The target is a cyclophilin-like domain-containing protein from Bacillota: MRLQYRLPIQMPRALASLLQESDIVYTARDYGGFEKVGSLGHTLPAEDSRIAAEPGDVMLYQGGQIVIFYGSNTWSYTRLGRIEGYSSAELAALLGTGDMQVRLSLQED

The starting design is an 88-residue minibinder: GEKKKKKLVVQMYPLKGTEEEFLKSFENFMRSKGISEERIKRIVRKVRPYVREALKTGDYSILYRNVPKISGIEIVPGPDLVIEVIEL

The two are predicted to dock like this:
């Protein structure tokens, strides 16, 4: 048996710790015609900078909200990651309709 | 009836920090596993050039190939974030 070291990623350690304990479920709503946003229910340390967010980007806003982009906006965010494999139009179709329940979890391997 | 849902995988940005941030995290891991400070120092010295190259090129496969040979420790990818979305 061999020890395993998992490569660090940019996910805030506090978020990773929460998700290792349990999935997080929250309600997300449309905002501005370019993003789906909802409160995480926790306040996390943030490393905000001015970012031109693009379709597929997933951001942390003010340490407490998760923002999933299907359009574009430039504002102060902390980057979390990006959804790949979808066009802007596909993301808009998936994410641009009314309120949604969002479940966050970790996928390993 | 079952609500339609979509499962989206968010690819987390890979290691973006400095060479020193990576090595400090790796040292802490090795220390937590009881590896001696002397051995940690030798491992870090040998691993550093590979970390430097991986950060420079964005190609982390060099770590998967070489760090286990130096340290006996397998390198695995970090977790992705999964988003499941269900219309209300």
């Amino acid at each position: 048996m061999r020890l395993q070291y998992r490569l660090p990623i940019q996910m805030p350690r506090a978020l990773a710790s929460l998700l290792q304990e349990s999935d997080i479920v929250y309600t997300a709503r449309d905002y501005g015609g370019f993003e789906k946003v909802g409160s995480l229910g926790h306040t996390l340390p943030a490393e905000d900078s001015r970012i031109a967010a693009e379709p597929g980007d997933v951001m942390l806003y003010q340490g407490g909200q998760i923002v999933i982009f299907y359009g574009s906006n430039t504002w102060s965010y902390t980057r979390l990651g990006r959804i790949e494999g979808y066009s802007s139009a596909e993301l808009a179709a998936l994410l641009g309709t009314g309120d949604m329940q969002v479940r966050l979890s970790l996928q390993e391997d | 009836g079952e609500k339609k849902k979509k499962k989206l995988v968010v690819q987390m940005y890979p290691l973006k920090g400095t060479e020193e941030e990576f090595l400090k995290s790796f040292e802490n891991f090795m220390r937590s596993k009881g590896i001696s400070e002397e051995r940690i120092k030798r491992i870090v010295r040998k691993v550093r050039p590979y970390v430097r190259e991986a950060l420079k090129t964005g190609d982390y496969s060099i770590l998967y190939r070489n760090v286990p040979k130096i340290s006996g420790i397998e390198i695995v990818p970090g977790p992705d974030l999964v988003i499941e979305v269900i219309e209300l």

At the site, the binder's second strand pairs with target Leu3 to Leu7 and its third with target Gln101 to Gln107, while its first lies against target Gly81 to Tyr86. All structures and binding effects here are computed, not measured. Each step makes replacements in the parent, the best binder so far, and contact partners are always target residues.

Binder Glu74, in the second strand, forms a salt bridge with Arg2 and backbone hydrogen bonds with Leu3 and Tyr5. What does Glu74Arg do? The variant ranks lower and cannot be placed reliably. The charge reversal probably turns attraction to Arg2 into repulsion.

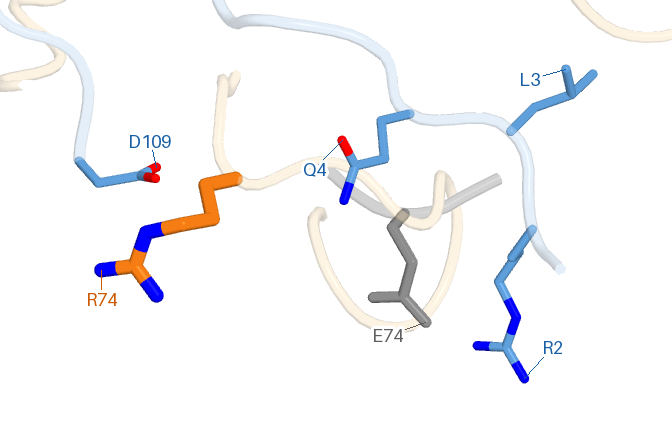
Glu74Arg near target Arg2, Leu3 and Gln4, with the old side chain gray, the new one orange and target residues blue. Dashes in these pictures mark polar contacts in a single prediction; the description keeps to bonds found in a majority of the models.

In the third strand, binder Asp80 makes a backbone hydrogen bond with Gln107. How does Asp80Arg fare? Predicted affinity rises sharply, and this becomes the parent. The backbone bond persists, and binder Val85 gains contact with Leu95. A positive charge plausibly suits the target's acidic tail, Glu108 and Asp109, better than a negative one.

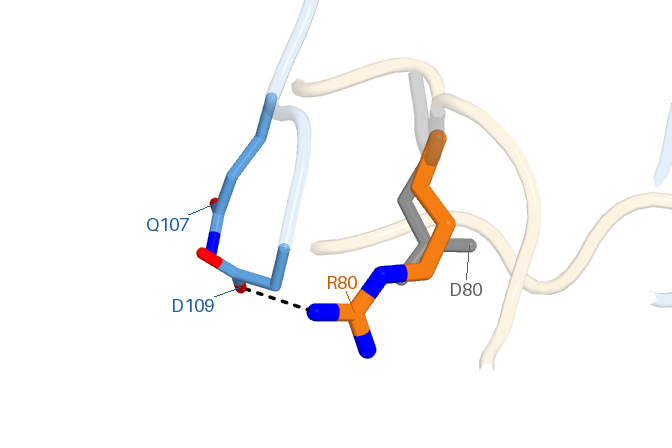
Asp80Arg beside target Gln107 and Asp109.

Binder Phe26 and Lys33, in the first helix, rest against Tyr5 and Leu3 respectively, while Glu84 forms a salt bridge with Arg103. What follows from combining Phe26Val, Lys33Trp and Glu84Ile? The predicted effect is strongly negative, and the binding position becomes uncertain. Losing an aromatic contact, adding bulk or removing the charge pair could each be responsible.

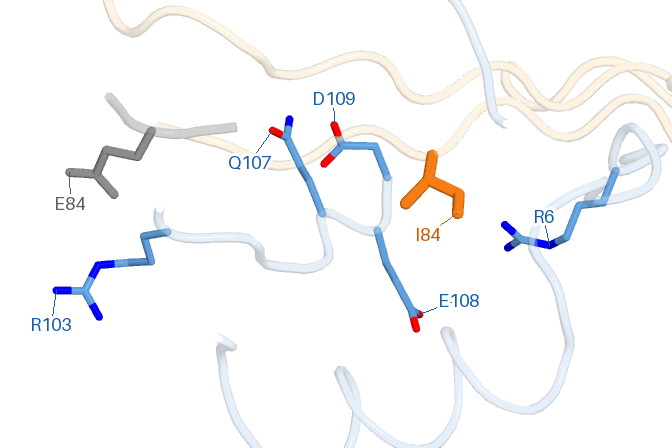
Glu84Ile, with target Arg103 among the residues drawn.

On the same helix, binder Phe29 lies against Gln4 and Tyr5. What about Phe29Trp? It ranks far lower. Tryptophan keeps no lasting contact, the binder shifts, and its Met12 loses Met11 and Leu80. The larger ring may not fit here.

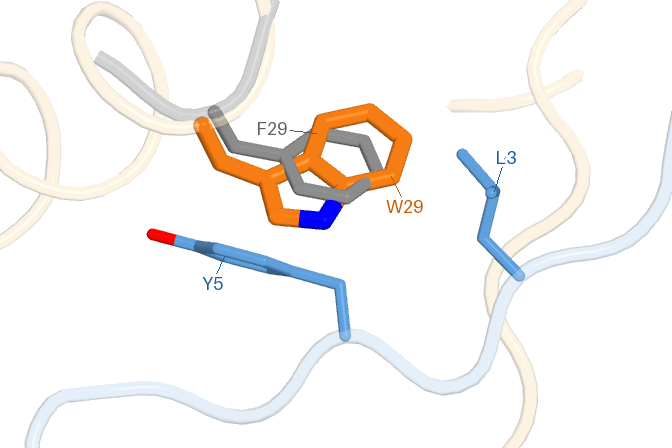
Phe29Trp with target Leu3 and Tyr5.

Binder Pro79, in the loop before the third strand, touches Ile9 and Glu108. Where does Pro79Glu rank? Below the parent. The binder sits differently, and the glutamate finds no consistent partner. It may be repelled by Glu108, or the loop may need proline's rigidity.

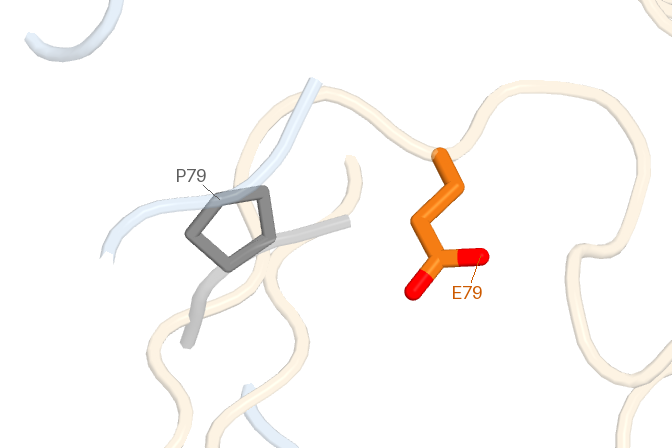
Pro79Glu, with no target residue near enough to draw.

Binder Ile73 contacts Leu3 and Gln4, Leu81 contacts Leu104, and Ile83 contacts Val58 and Ile68. What happens with Ile73Val, Leu81Lys and Ile83Ala? Predicted affinity falls steeply, and no dependable arrangement emerges. Shrinking two hydrophobic side chains and charging a third probably weakens nonpolar packing, though their effects cannot be separated.

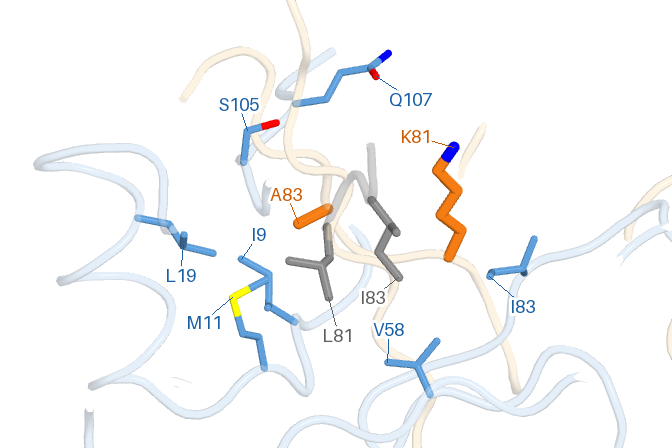
Ile83Ala and Leu81Lys near target Met11, Val58 and Ile83.

Binder Val9, in the first strand, only grazes Arg82, Ile83, Glu84 and Gln107. How does Val9Ile compare? It is predicted to be tolerated, ranking about level, and the parent stays. Isoleucine grazes the same residues, so its extra carbon seems to add little.

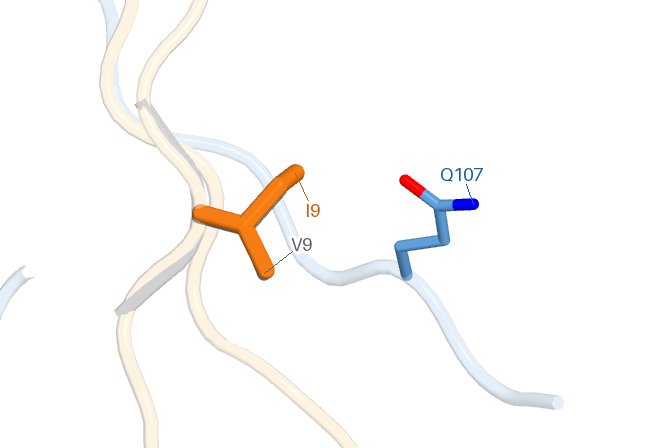
Val9Ile beside target Gln107.

Binder loop residue Met12 touches Met11 and Leu80, Gly17 has no regular partner, and Ile75 lies against Tyr5 and Leu7. What comes of Met12Phe, Gly17Met and Ile75Met? The set ranks higher and is carried forward. Met17 reaches Pro8, Met75 keeps both partners, Phe12 only brushes Gln10 and Gly81, and binder Pro79 gains Leu106. The nonpolar contact with Pro8 may help, but no replacement can be credited alone.

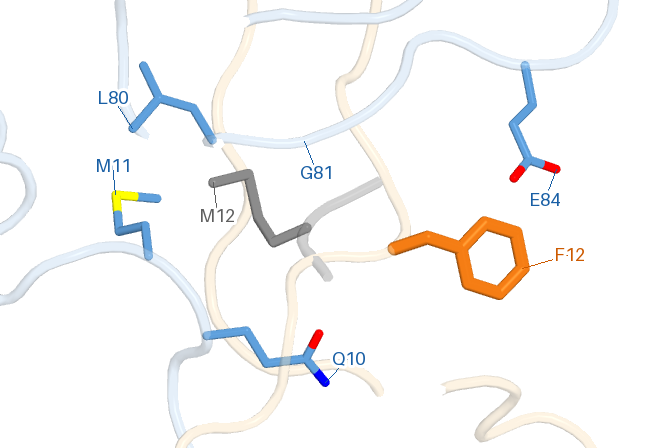
Met12Phe near target Gln10, Met11, Leu80 and Gly81.

Binder Ser25 hydrogen-bonds to Tyr5, Lys33 touches Leu3, and Leu81 touches Leu104. How do Ser25Gly, Lys33Arg and Leu81Gln fare together? They are predicted to be very damaging. Arg33 keeps Leu3, but Gly25 scarcely meets Tyr5, and Gln81 leaves Leu104 and just skims Met11. Glycine may loosen the helix, and glutamine may be too polar for this hydrophobic patch.

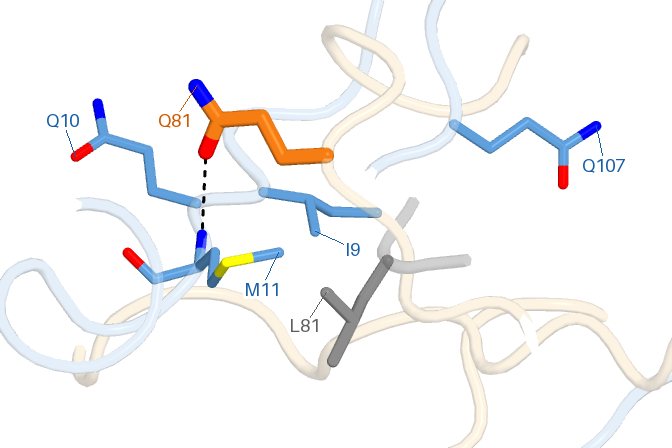
Leu81Gln near target Ile9, Gln10, Met11 and Gln107.

In the current parent, binder Arg80 forms a salt bridge with Asp109, Glu84 forms one with Arg103, and Lys33 still meets Leu3. What do Lys33Ser, Arg80Lys and Glu84Ile do? The variant ranks much lower, with its placement in doubt. Lysine keeps the charge at 80, whereas isoleucine cannot pair with Arg103. Glu84Ile has now appeared in two heavy losses, which makes it a suspect without isolating it.

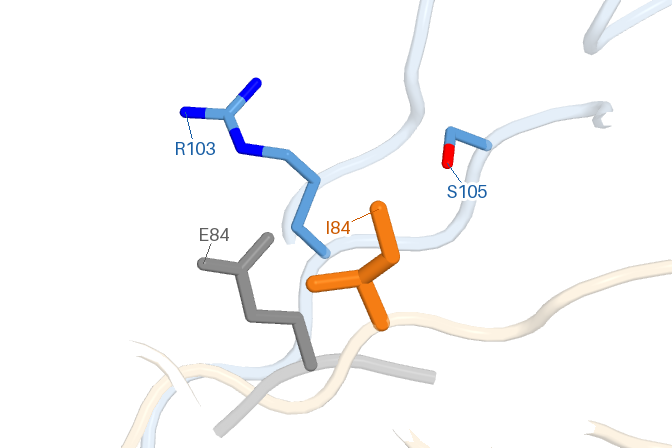
Glu84Ile beside target Arg103 and Ser105.

Binder Leu8 lies against Ile83 and Tyr86, Leu81 against Leu104, and Ile86 against Val25, Gln101 and Arg103. What is the effect of Leu8Ile, Leu81Ala and Ile86Val? Predicted affinity drops a long way. The binder settles differently, with Ile8 on Pro12, Leu15, Ala16 and Leu19, Ala81 on Arg82 and Ile83, and Val86 hydrogen-bonded to Arg13. Even nonpolar substitutes may lack the size or shape to hold the original arrangement.

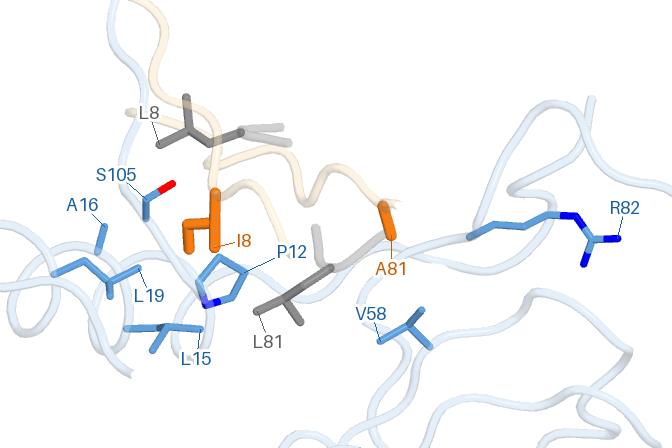
Leu8Ile and Leu81Ala, with target Pro12, Leu15, Leu19 and Arg82 among those drawn.

In the third helix, binder Leu63 makes only glancing contact with Leu7. What does Leu63Phe bring? The predicted effect is negative. Yet Phe63 now sits against Leu7, as does binder Tyr60, so the contacts do not explain the loss.

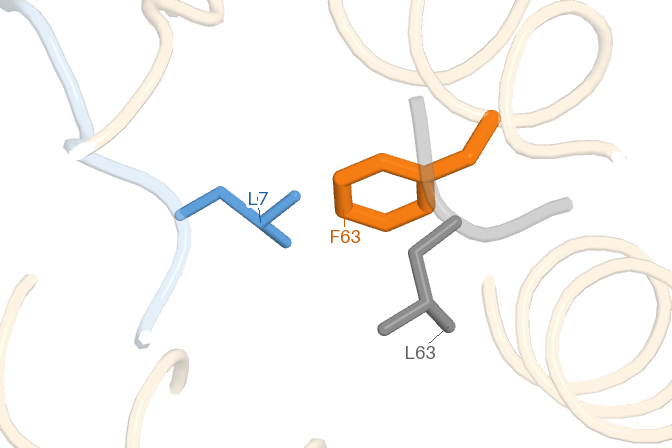
Leu63Phe beside target Leu7.

Binder Arg80 holds Gln107 through its backbone and Asp109 through its charge. How does Arg80Tyr rank? Far below the parent. Tyrosine loses both interactions and merely brushes Gln4, while binder Tyr64 loses Leu7. Together with Asp80Arg, this suggests that arginine's positive charge matters more than its bulk.

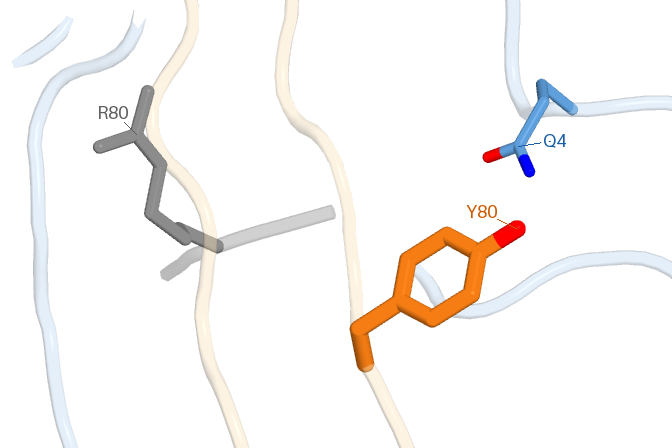
Arg80Tyr with target Gln4.

Binder Ser25 still hydrogen-bonds to Tyr5. What happens with Ser25Gln alone? It is predicted to be advantageous and becomes the parent. Glutamine gives up the hydrogen bond and only skims Tyr5 and Pro8, so contacts do not account for the gain. It does favor helices more than serine or glycine, which may steady the first helix.

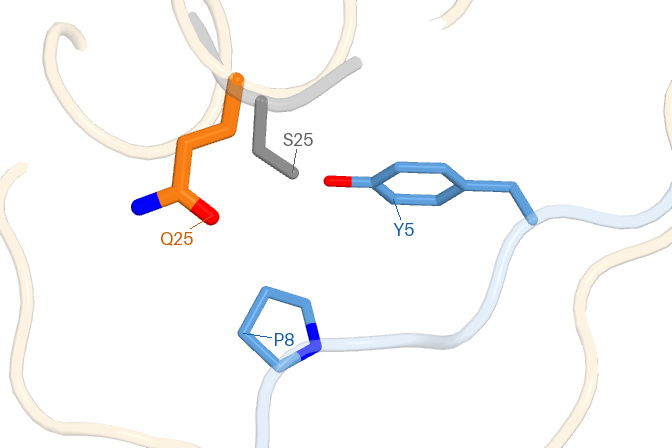
Ser25Gln near target Tyr5 and Pro8.

Binder Val10 touches Val58 and Gly81 to Ile83, Leu15 covers Pro8 to Gln10, and Tyr60 contacts Leu7 and hydrogen-bonds to the Pro8 backbone. What follows from Val10Ala, Leu15Phe and Tyr60His? Predicted affinity falls heavily. Ala10 retains only Arg82 and Ile83, Phe15 only Gln10, and His60 no lasting partner. Binder Glu84 also loses its salt bridge. These losses probably add up, though their shares are unknown.

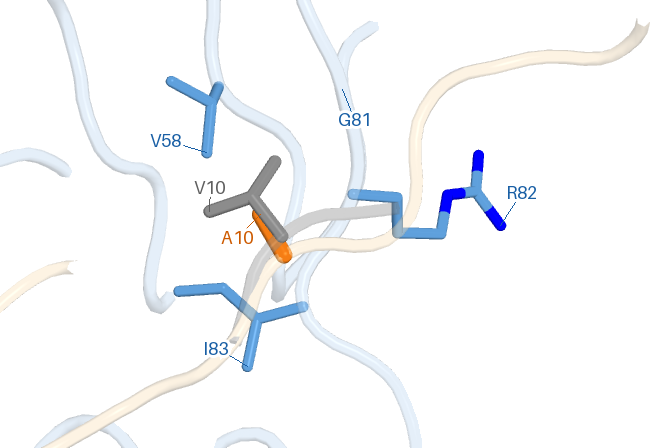
Val10Ala against target Val58, Gly81, Arg82 and Ile83.

Besides covering Pro8 to Gln10, binder Leu15 makes a backbone hydrogen bond with Pro8. How does Leu15Gln fare? It ranks lower. Glutamine loses that bond and has only faint contact with Ile9, Gln10 and Pro12. This largely nonpolar stretch seems to suit a hydrophobic side chain of leucine's shape.

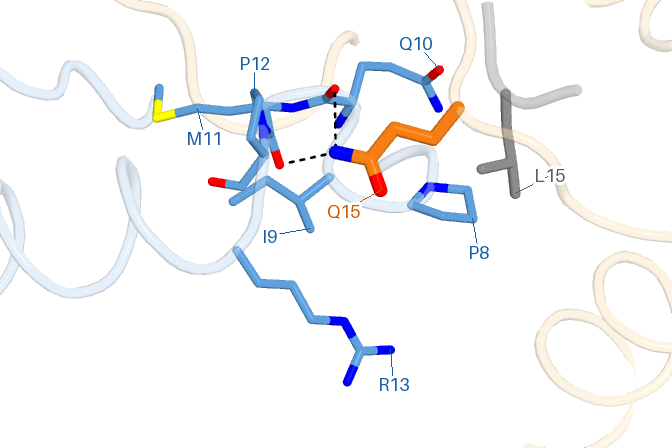
Leu15Gln along target Pro8 to Arg13.

The best design carries Asp80Arg, Met12Phe, Gly17Met, Ile75Met and Ser25Gln, and ranks far above the start, with a confidently predicted interface: GEKKKKKLVVQFYPLKMTEEEFLKQFENFMRSKGISEERIKRIVRKVRPYVREALKTGDYSILYRNVPKISGIEMVPGPRLVIEVIEL

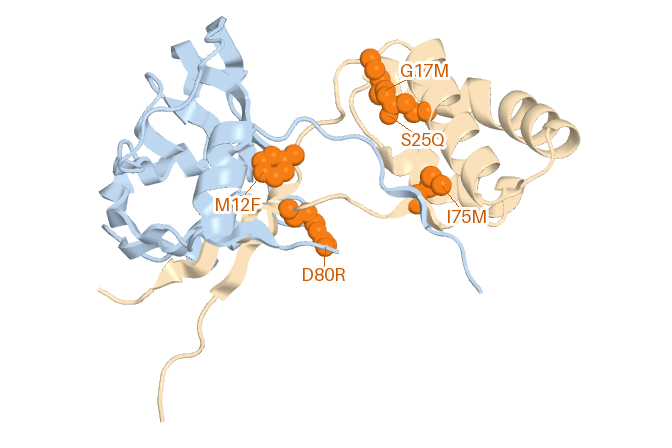
The final complex, with the target pale blue, the binder pale orange and the changed side chains as orange spheres.

The predictions favor a binder that pairs backbones with both ends of the target chain, through positions 74 and 76 on one side and 80, 82, 84 and 86 on the other. Complementary charges accompany this pairing: arginine at 80 for target Asp109, glutamate at 74 for target Arg2 and, less certainly, glutamate at 84 for target Arg103.

They also favor well-fitted nonpolar side chains. Binder Phe29 lies on target Tyr5, Leu15 on target Pro8 to Gln10, and Pro79 near target Leu106. Evidence from combined replacements supports keeping binder Val10, Tyr60, Leu81 and Ile83, and adopting Phe12, Met17 and Met75 as a set. At 25, glutamine is preferred to serine despite the lost hydrogen bond.

The changes the predictions disfavor are reversing the charge at 74, placing aspartate or tyrosine at 80, putting polar side chains at 15, 79 or probably 81, and introducing larger rings at 29 or 63.